Client: The site on my target, a bacterial DUF433 domain-containing protein, has a distinctive loop arginine that faces all three heavy-chain CDRs of my antibody Fv.

Target sequence: MDACIVKRDPNIMSGALCFTGTRVPVRNLFDSLRSGESLQDFMEDFPGVSREQIMAVLEASESQLNKLTR

Starting design: VH: QVQLQQSGPRLVRPSQTLSLTCAISGDYKPGYIYEYSWIRQSPSRGLEWLGRTYLGYEANNDYAVSVKSRITVNPDTSRNQFTLQLNSVTPEDTALYYCARVNQKLSNEYNIIFDYWGQGTLVTVSS VL: QSALTQPASVSGSPGQSITISCTGTSSDDVNLDSVNWYQQHPDKAPKVLLYEVSKRPSGVSSRFSGSKSGNTASLTISGLQAEDQADYHCSSSIKDIYAVFGGGTKLTVL

Backbone model:
């Protein structure tokens, strides 16, 4: 995953995988979606996370799943 | 709305351990990782950040250099609370102690903002 | 000693403008692009007033404004009112890890 999208920094959220430029763990996106919230709701809660970053994470997740079933 | 409720003894003798608990209630999202700190306030030093911890994620804490040898913060995700223990206290540790939550909406990589604070606990260290 | 220096007190009359300074020390790693301001009334916890130098959270009056020049951030309160009498704290971080606060400024409305 491109460091422009997500990164780990031990000084930010104790090294949790976060959206670059924020203190928002990528896990929060998936927990939000599993709880039935919309992407718009997530972006309003965390305005520092861009749509491009969200889409990149979702696309990377799909790509990894495709590799597992081949 | 989120509420931080503090509890613990208000009088501690020198050389003993100061122990406080911060319990979080209200509108939070289970499964999210939340960042919290202990901050104290005294007339001579003003507001002083002591350390941080996390709920929802098993992680290493960070502590201010001035107290690092004496402080422990224990998160308890299952009870949605965390504690402060400050060992070997002296009268210099007399202060109003707050727990506070980092606002993830307004904060960024380099800017930490505290939006919800506990009610404060005045702890006196005296014989 | 704090890495952020504030005057101990300032005063002003109703209707005036006042400014509170927050200066980083010369030996610090303090990030002055990320200075925050808190207002604290007696017996209350601090409340976020400004963040990232000049941004106001929802519900904060436009009478409160912030700026930065060199190694000093400033909070300006225009149209001073009695309820503005409070303690004001600046904050930032050292080495991107530790939150740090200025010593605080007591504002007296005369």
């Amino acid at each position: 995953m491109d460091a422009c999208i997500v990164k780990r920094d031990p000084n930010i959220m104790s090294g949790a995988l976060c959206f670059t430029g924020t203190r928002v763990p990528v896990r929060n996106l998936f927990d939000s979606l599993r709880s039935g919230e919309s992407l718009q709701d997530f972006m309003e809660d965390f305005p520092g996370v861009s749509r491009e970053q969200i889409m990149a994470v979702l696309e990377a997740s799909e790509s990894q799943l495709n590799k597992l079933t081949r | 709305q989120v509420q931080l409720q503090q509890s613990g003894p208000r009088l501690v003798r020198p050389s003993q351990t100061l122990s406080l608990t911060c319990a979080i209630s209200g509108d939070y999202k289970p499964g999210y990782i939340y960042e919290y700190s202990w901050i104290r306030q005294s007339p001579s030093r003003g507001l002083e950040w002591l350390g941080r911890t996390y709920l929802g994620y098993e992680a290493n804490n960070d502590y201010a250099v001035s107290v690092k040898s004496r402080i422990t913060v224990n998160p308890d995700t299952s009870r949605n609370q965390f504690t402060l223990q400050l060992n070997s206290v002296t009268p210099e540790d007399t202060a109003l102690y707050y727990c506070a939550r980092v606002n993830q909406k307004l904060s960024n990589e380099y800017n930490i903002i505290f939006d919800y604070w506990g009610q404060g606990t005045l702890v006196t260290v005296s014989s | 000693q704090s890495a952020l220096t504030q005057p101990a007190s300032v005063s002003g009359s109703p209707g005036q403008s006042i400014t509170i300074s927050c200066t980083g020390t010369s030996s610090d790693d303090v990030n002055l692009d990320s200075v925050n301001w808190y207002q604290q009334h007696p017996d209350k916890a601090p409340k976020v007033l400004l963040y990232e130098v000049s941004k106001r959270p929802s519900g904060v009056s436009s009478r409160f404004s912030g700026s930065k020049s060199g190694n000093t951030a400033s909070l300006t309160i225009s149209g001073l009112q009695a309820e503005d009498q409070a303690d004001y704290h600046c904050s930032s971080s050292i080495k991107d890890i530790y939150a740090v606060f200025g010593g605080g400024t007591k504002l007296t409305v005369l």

Consultant: That is target Arg23, numbering sequentially along each chain rather than by an antibody scheme. It forms a salt bridge with heavy Glu35 and rests against heavy Ile112. Every structure here is computed, and each verdict reflects a prediction about the interface, not a measured affinity.

Client: What happens to binding in the mutant with heavy I33L and E35V?

Consultant: It is predicted to fall sharply. In CDR-H1, heavy Ile33 sits against target Met13, Pro25 and Arg27, while heavy Glu35 touches target Met13 and pairs with the arginine. The mutant cannot be placed reliably, so its contacts are unknown. Valine's lack of charge is a plausible cause, but the leucine may contribute.

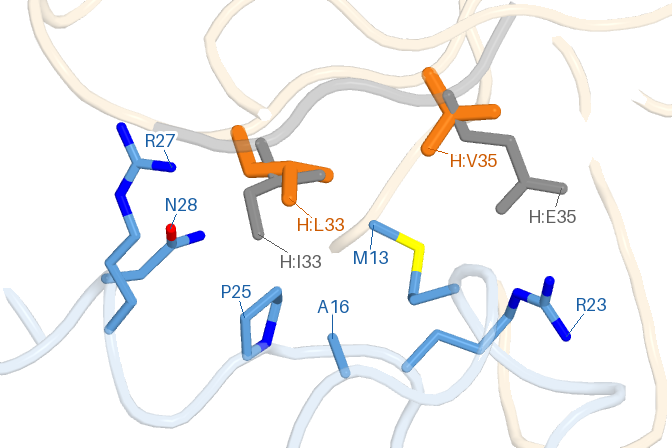
Heavy I33L and E35V near target Met13, Arg23, Pro25 and Arg27, with old side chains gray, new ones orange and target residues blue. Each close-up shows one of several predicted models, with close polar atoms joined by dashes; a bond that most other predictions lack is treated as absent in the text.

Client: How should heavy E109Q with I112Y rank against the starting design?

Consultant: Below it in predicted binding. In CDR-H3, heavy Gln109 keeps the glutamate's packing and hydrogen bonds but loses its salt bridge to target Lys7. Heavy Tyr112 still leans on target Arg23. Either the missing charge or the bulkier ring could be responsible.

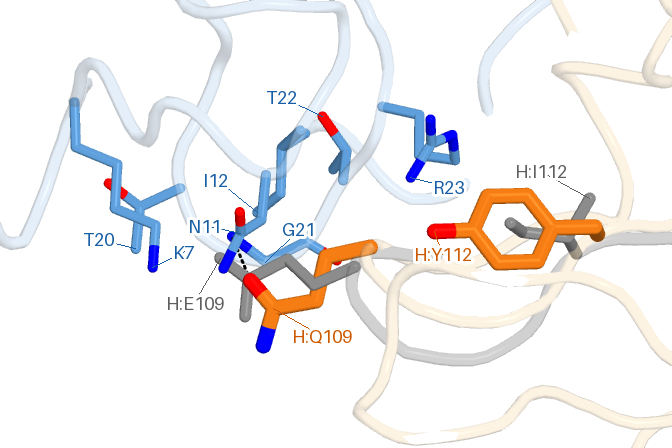
Heavy E109Q and I112Y near target Lys7, Ile12, Gly21 and Arg23.

Client: In which direction do heavy Y110R and light I97G push binding?

Consultant: Upward, by prediction, so both are carried forward. Heavy Tyr110 in CDR-H3 only grazes target Lys7, and light Ile97 in CDR-L3 rests on target Asn11. Neither replacement holds a lasting contact with the target, so the contacts don't explain the gain.

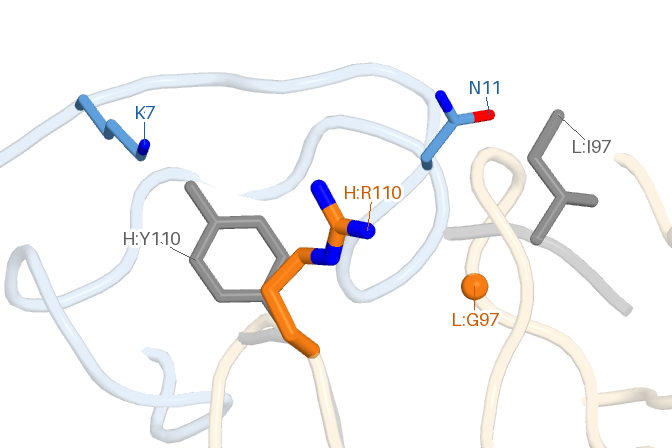
Heavy Y110R and light I97G with target Lys7 and Asn11.

Client: Any binding penalty from adding heavy Y57P and E109L?

Consultant: Yes, a large predicted penalty. Heavy Tyr57 in CDR-H2 lies against target Ala16, and heavy Glu109 pairs with target Lys7, but the mutant has no dependable bound structure. Leucine cannot form that salt bridge, and proline may distort its loop; either could matter.

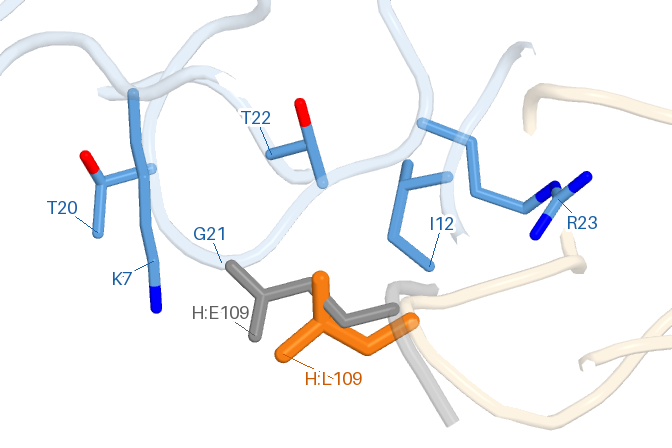
Heavy E109L near target Lys7, Ile12, Gly21 and Thr22.

Client: What happens to binding with heavy N108S and E109D?

Consultant: It is expected to stay put, and neither is kept. Heavy position 108 skims the target with either side chain. Heavy Asp109 loses contact with target Thr22 and Arg23 yet retains the salt bridge to target Lys7, suggesting that charge matters more than length here.

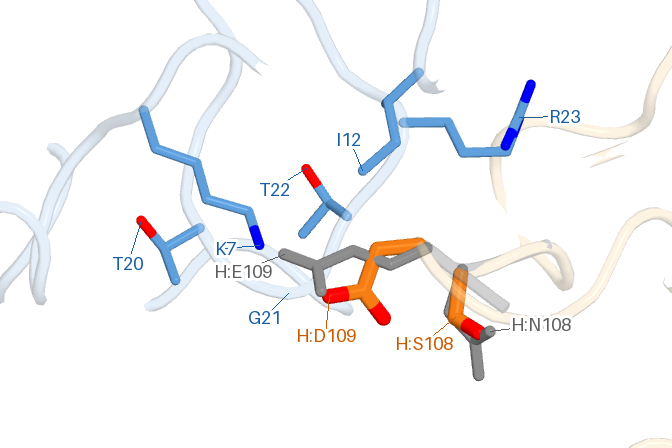
Heavy N108S and E109D near target Lys7, Gly21, Thr22 and Arg23.

Client: How should heavy E35D rank against the best design so far?

Consultant: Below it, in the predictions. Aspartate still touches target Met13 and pairs with target Arg23, but heavy Gln104 and Glu109 lose their hydrogen bonds to that arginine. The shorter acid may keep its partner at the cost of disturbing the surrounding network.

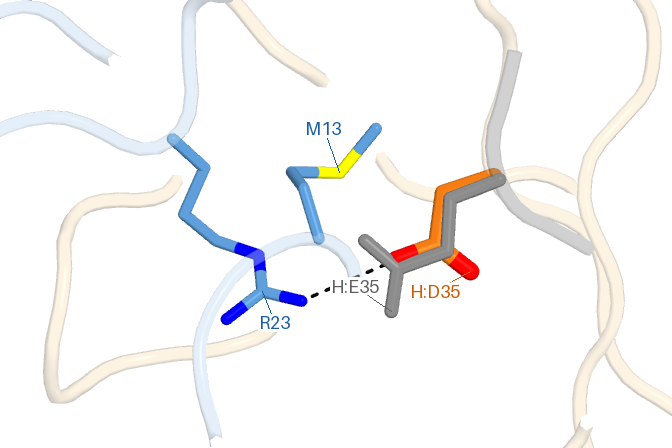
Heavy E35D beside target Met13 and Arg23.

Client: Which way do heavy Y54N and Y57L push binding?

Consultant: Nowhere; predicted binding is about the same, and the tyrosines stay. In CDR-H2, heavy Asn54 keeps target Met13 but releases target Ser14, while heavy position 57 shifts from target Ala16 to Pro25. Heavy Gly31 loses its backbone hydrogen bond to target Arg27, but new bonds from heavy Tyr32 to target Glu37 and Asp45 may compensate.

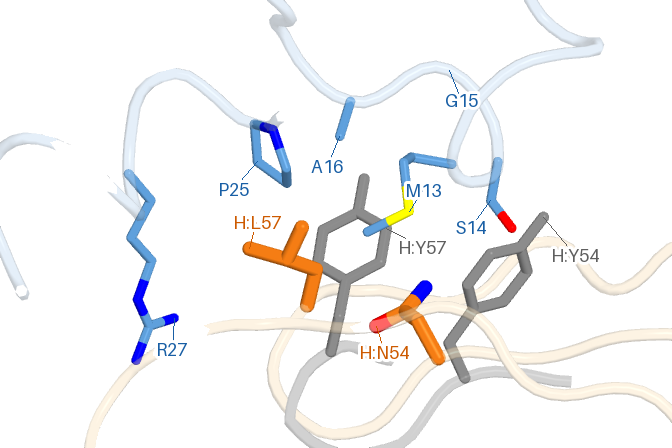
Heavy Y54N and Y57L near target Met13, Ser14, Ala16 and Pro25.

Client: Any penalty from heavy G31L with G56A?

Consultant: Yes, modelled binding weakens. Both glycines hydrogen-bond to target Arg27 through their backbones; heavy Ala56 keeps its bond, whereas heavy Leu31 disengages. Heavy Lys29 also loses its salt bridge to target Glu37. That suggests leucine unsettles CDR-H1, though this mutant doesn't separate the mutations.

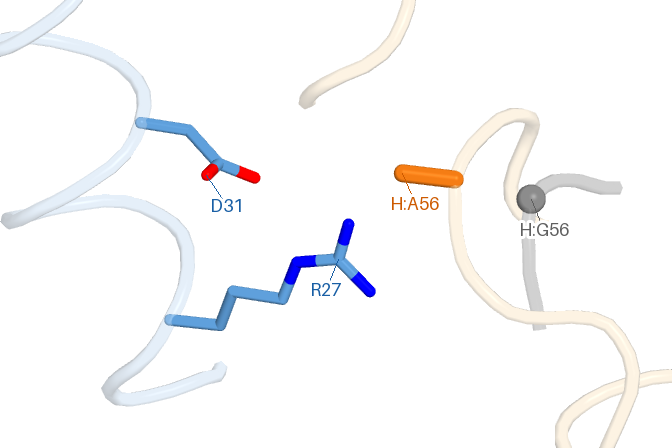
Heavy G56A with target Arg27 and Asp31.

Client: What becomes of binding with heavy Y54T and N60P?

Consultant: It is predicted to hold level, so neither is adopted. Heavy Thr54 still meets target Met13, but both positions give up hydrogen bonds to target Ser14. Heavy Tyr57 picks up contacts with target Arg8 and Ser14, perhaps offsetting the loss.

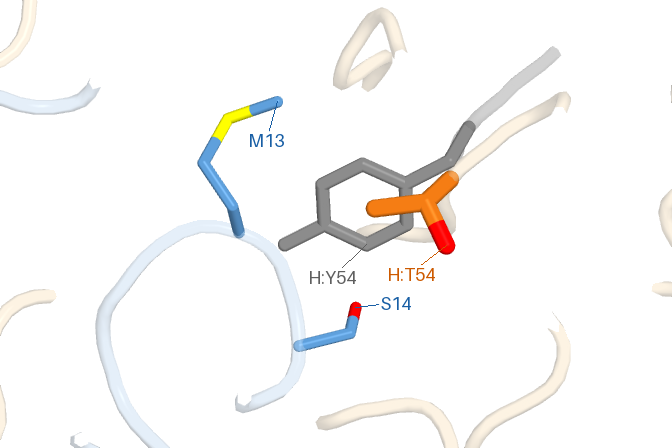
Heavy Y54T beside target Met13 and Ser14.

Client: Where does heavy I112D rank against the best design so far?

Consultant: Lower in computed binding. Aspartate trades isoleucine's packing against target Arg23 for a salt bridge. Meanwhile, heavy Gly31 lets go of target Arg27, and heavy Tyr32 of target Asn28 and Asp31. As the arginine already has an acidic partner, another may not repay the cost of shedding its water.

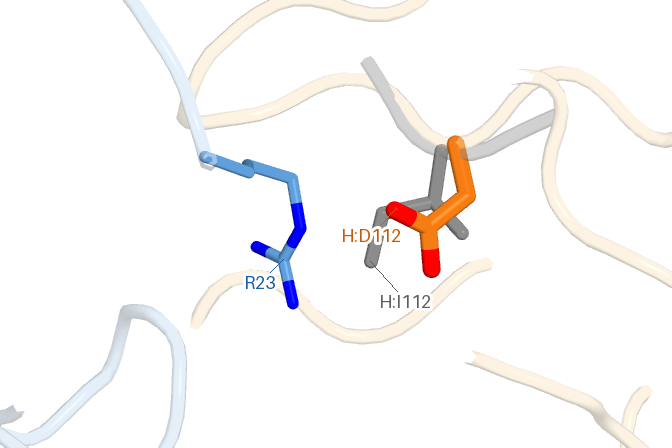
Heavy I112D beside target Arg23.

Client: In which direction do heavy I33P and Q104M move binding?

Consultant: Downward, as modelled. Heavy Pro33 loses target Met13 and Arg27, along with the backbone hydrogen bond to target Asn28 seen in the best design so far; proline has no amide hydrogen to donate. In CDR-H3, heavy Met104 stays against target Phe46 but drops the bond to target Arg23's backbone. Either set of losses could account for it.

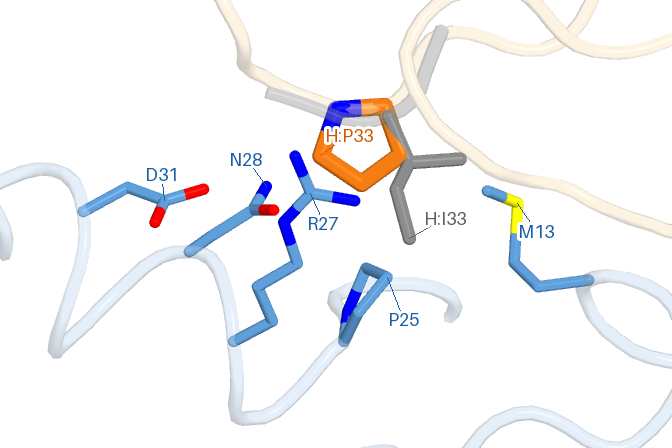
Heavy I33P near target Met13, Pro25, Arg27 and Asn28.

Client: Does heavy E35Q carry a binding penalty?

Consultant: Yes, one is predicted. Glutamine replaces the salt bridge to target Arg23 with a hydrogen bond and no longer touches target Met13. Taken with the aspartate mutant, this suggests the position needs both glutamate's charge and its reach.

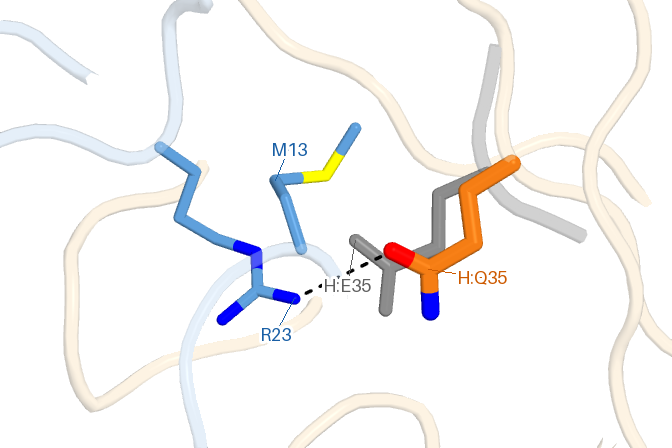
Heavy E35Q beside target Met13 and Arg23.

Client: What happens to binding with heavy R52Y and A59H?

Consultant: It is expected to go down. In CDR-H2, heavy Arg52 bonds to the backbone of target Asn11, despite lying near the like charge of target Arg23. Tyrosine bonds to target Ser14 instead, which heavy position 59 merely brushes before and after. The lost bond may outweigh any relief from repulsion, or histidine may fit poorly.

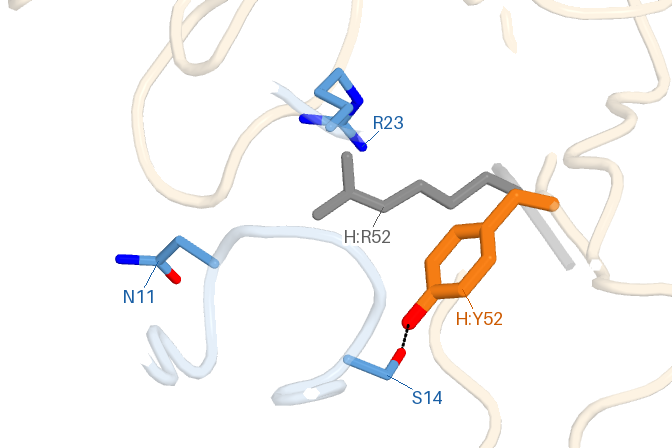
Heavy R52Y near target Asn11, Ser14 and Arg23.

Client: How should heavy G56N rank against the best design so far?

Consultant: Above it in predicted binding, so it is carried forward. Its backbone bond to target Arg27 persists. Heavy Tyr54 and Tyr57 gain hydrogen bonds to target Ser14, and heavy Tyr32 to target Asp45, although heavy Ile33 slips off target Met13. The benefit looks indirect, perhaps through a better-seated CDR-H2.

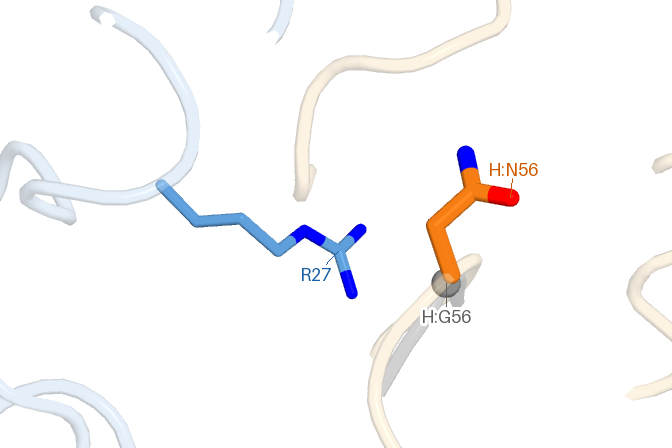
Heavy G56N beside target Arg27.

Client: Which way do heavy A59G and light D96N push binding?

Consultant: Upward, by prediction, and both are kept. Before and after, heavy position 59 only grazes target Ser14, as light position 96 in CDR-L3 does target Asn11. Elsewhere, heavy Ile33 regains target Met13, and heavy Tyr57 settles against target Ser14 while heavy Tyr54 loses its added bond. A subtle loop adjustment is possible, but neither mutation can be credited alone.

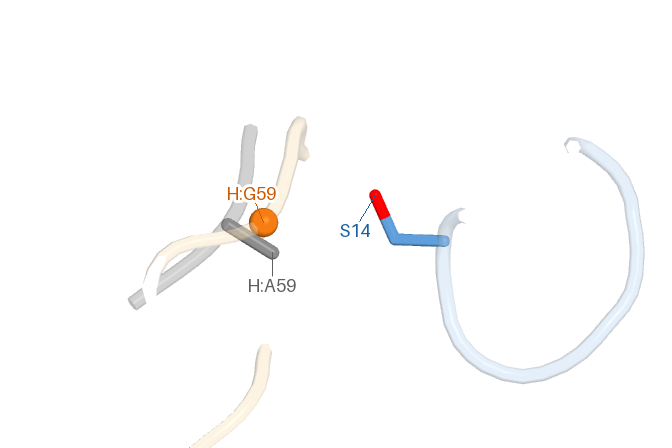
Heavy A59G beside target Ser14.

Client: Which design comes out best overall?

Consultant: The one combining heavy G56N, A59G and Y110R with light D96N and I97G. It is predicted to bind far better than the start, with a confidently modelled interface.

Final design: VH: QVQLQQSGPRLVRPSQTLSLTCAISGDYKPGYIYEYSWIRQSPSRGLEWLGRTYLNYEGNNDYAVSVKSRITVNPDTSRNQFTLQLNSVTPEDTALYYCARVNQKLSNERNIIFDYWGQGTLVTVSS VL: QSALTQPASVSGSPGQSITISCTGTSSDDVNLDSVNWYQQHPDKAPKVLLYEVSKRPSGVSSRFSGSKSGNTASLTISGLQAEDQADYHCSSSIKNGYAVFGGGTKLTVL

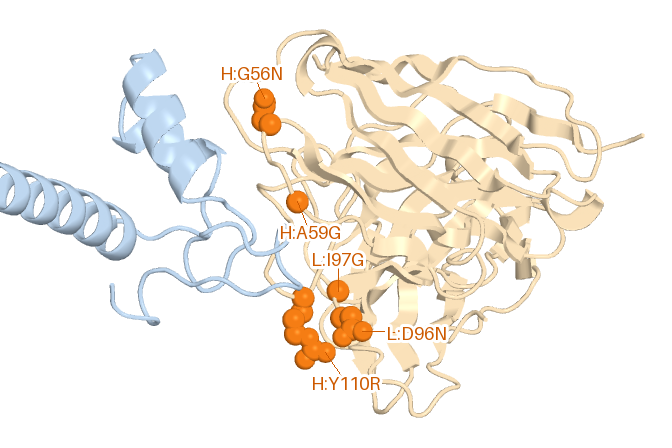
The whole final complex, with the target pale blue, the binder pale orange and side chains that differ from the start as orange spheres.

Client: What does this target want from a binder?

Consultant: The predictions favor an interface carried by the heavy chain. Around target Arg23, that means glutamate at heavy 35 and an aliphatic side chain such as isoleucine at heavy 112. Paired mutations suggest, less firmly, an acid at heavy 109 for target Lys7, isoleucine at heavy 33 against target Met13 and Pro25, glycine at heavy 31 and arginine at heavy 52.

Heavy 54 appears to tolerate smaller side chains that still reach target Met13. The predicted gains come from asparagine at heavy 56 and from paired mutations at the rim, which leave the salt bridges intact. The predictions argue against shortening or neutralizing heavy Glu35, placing aspartate at heavy 112 and, more tentatively, removing the charge at heavy 109 or putting proline at heavy 33 or 57.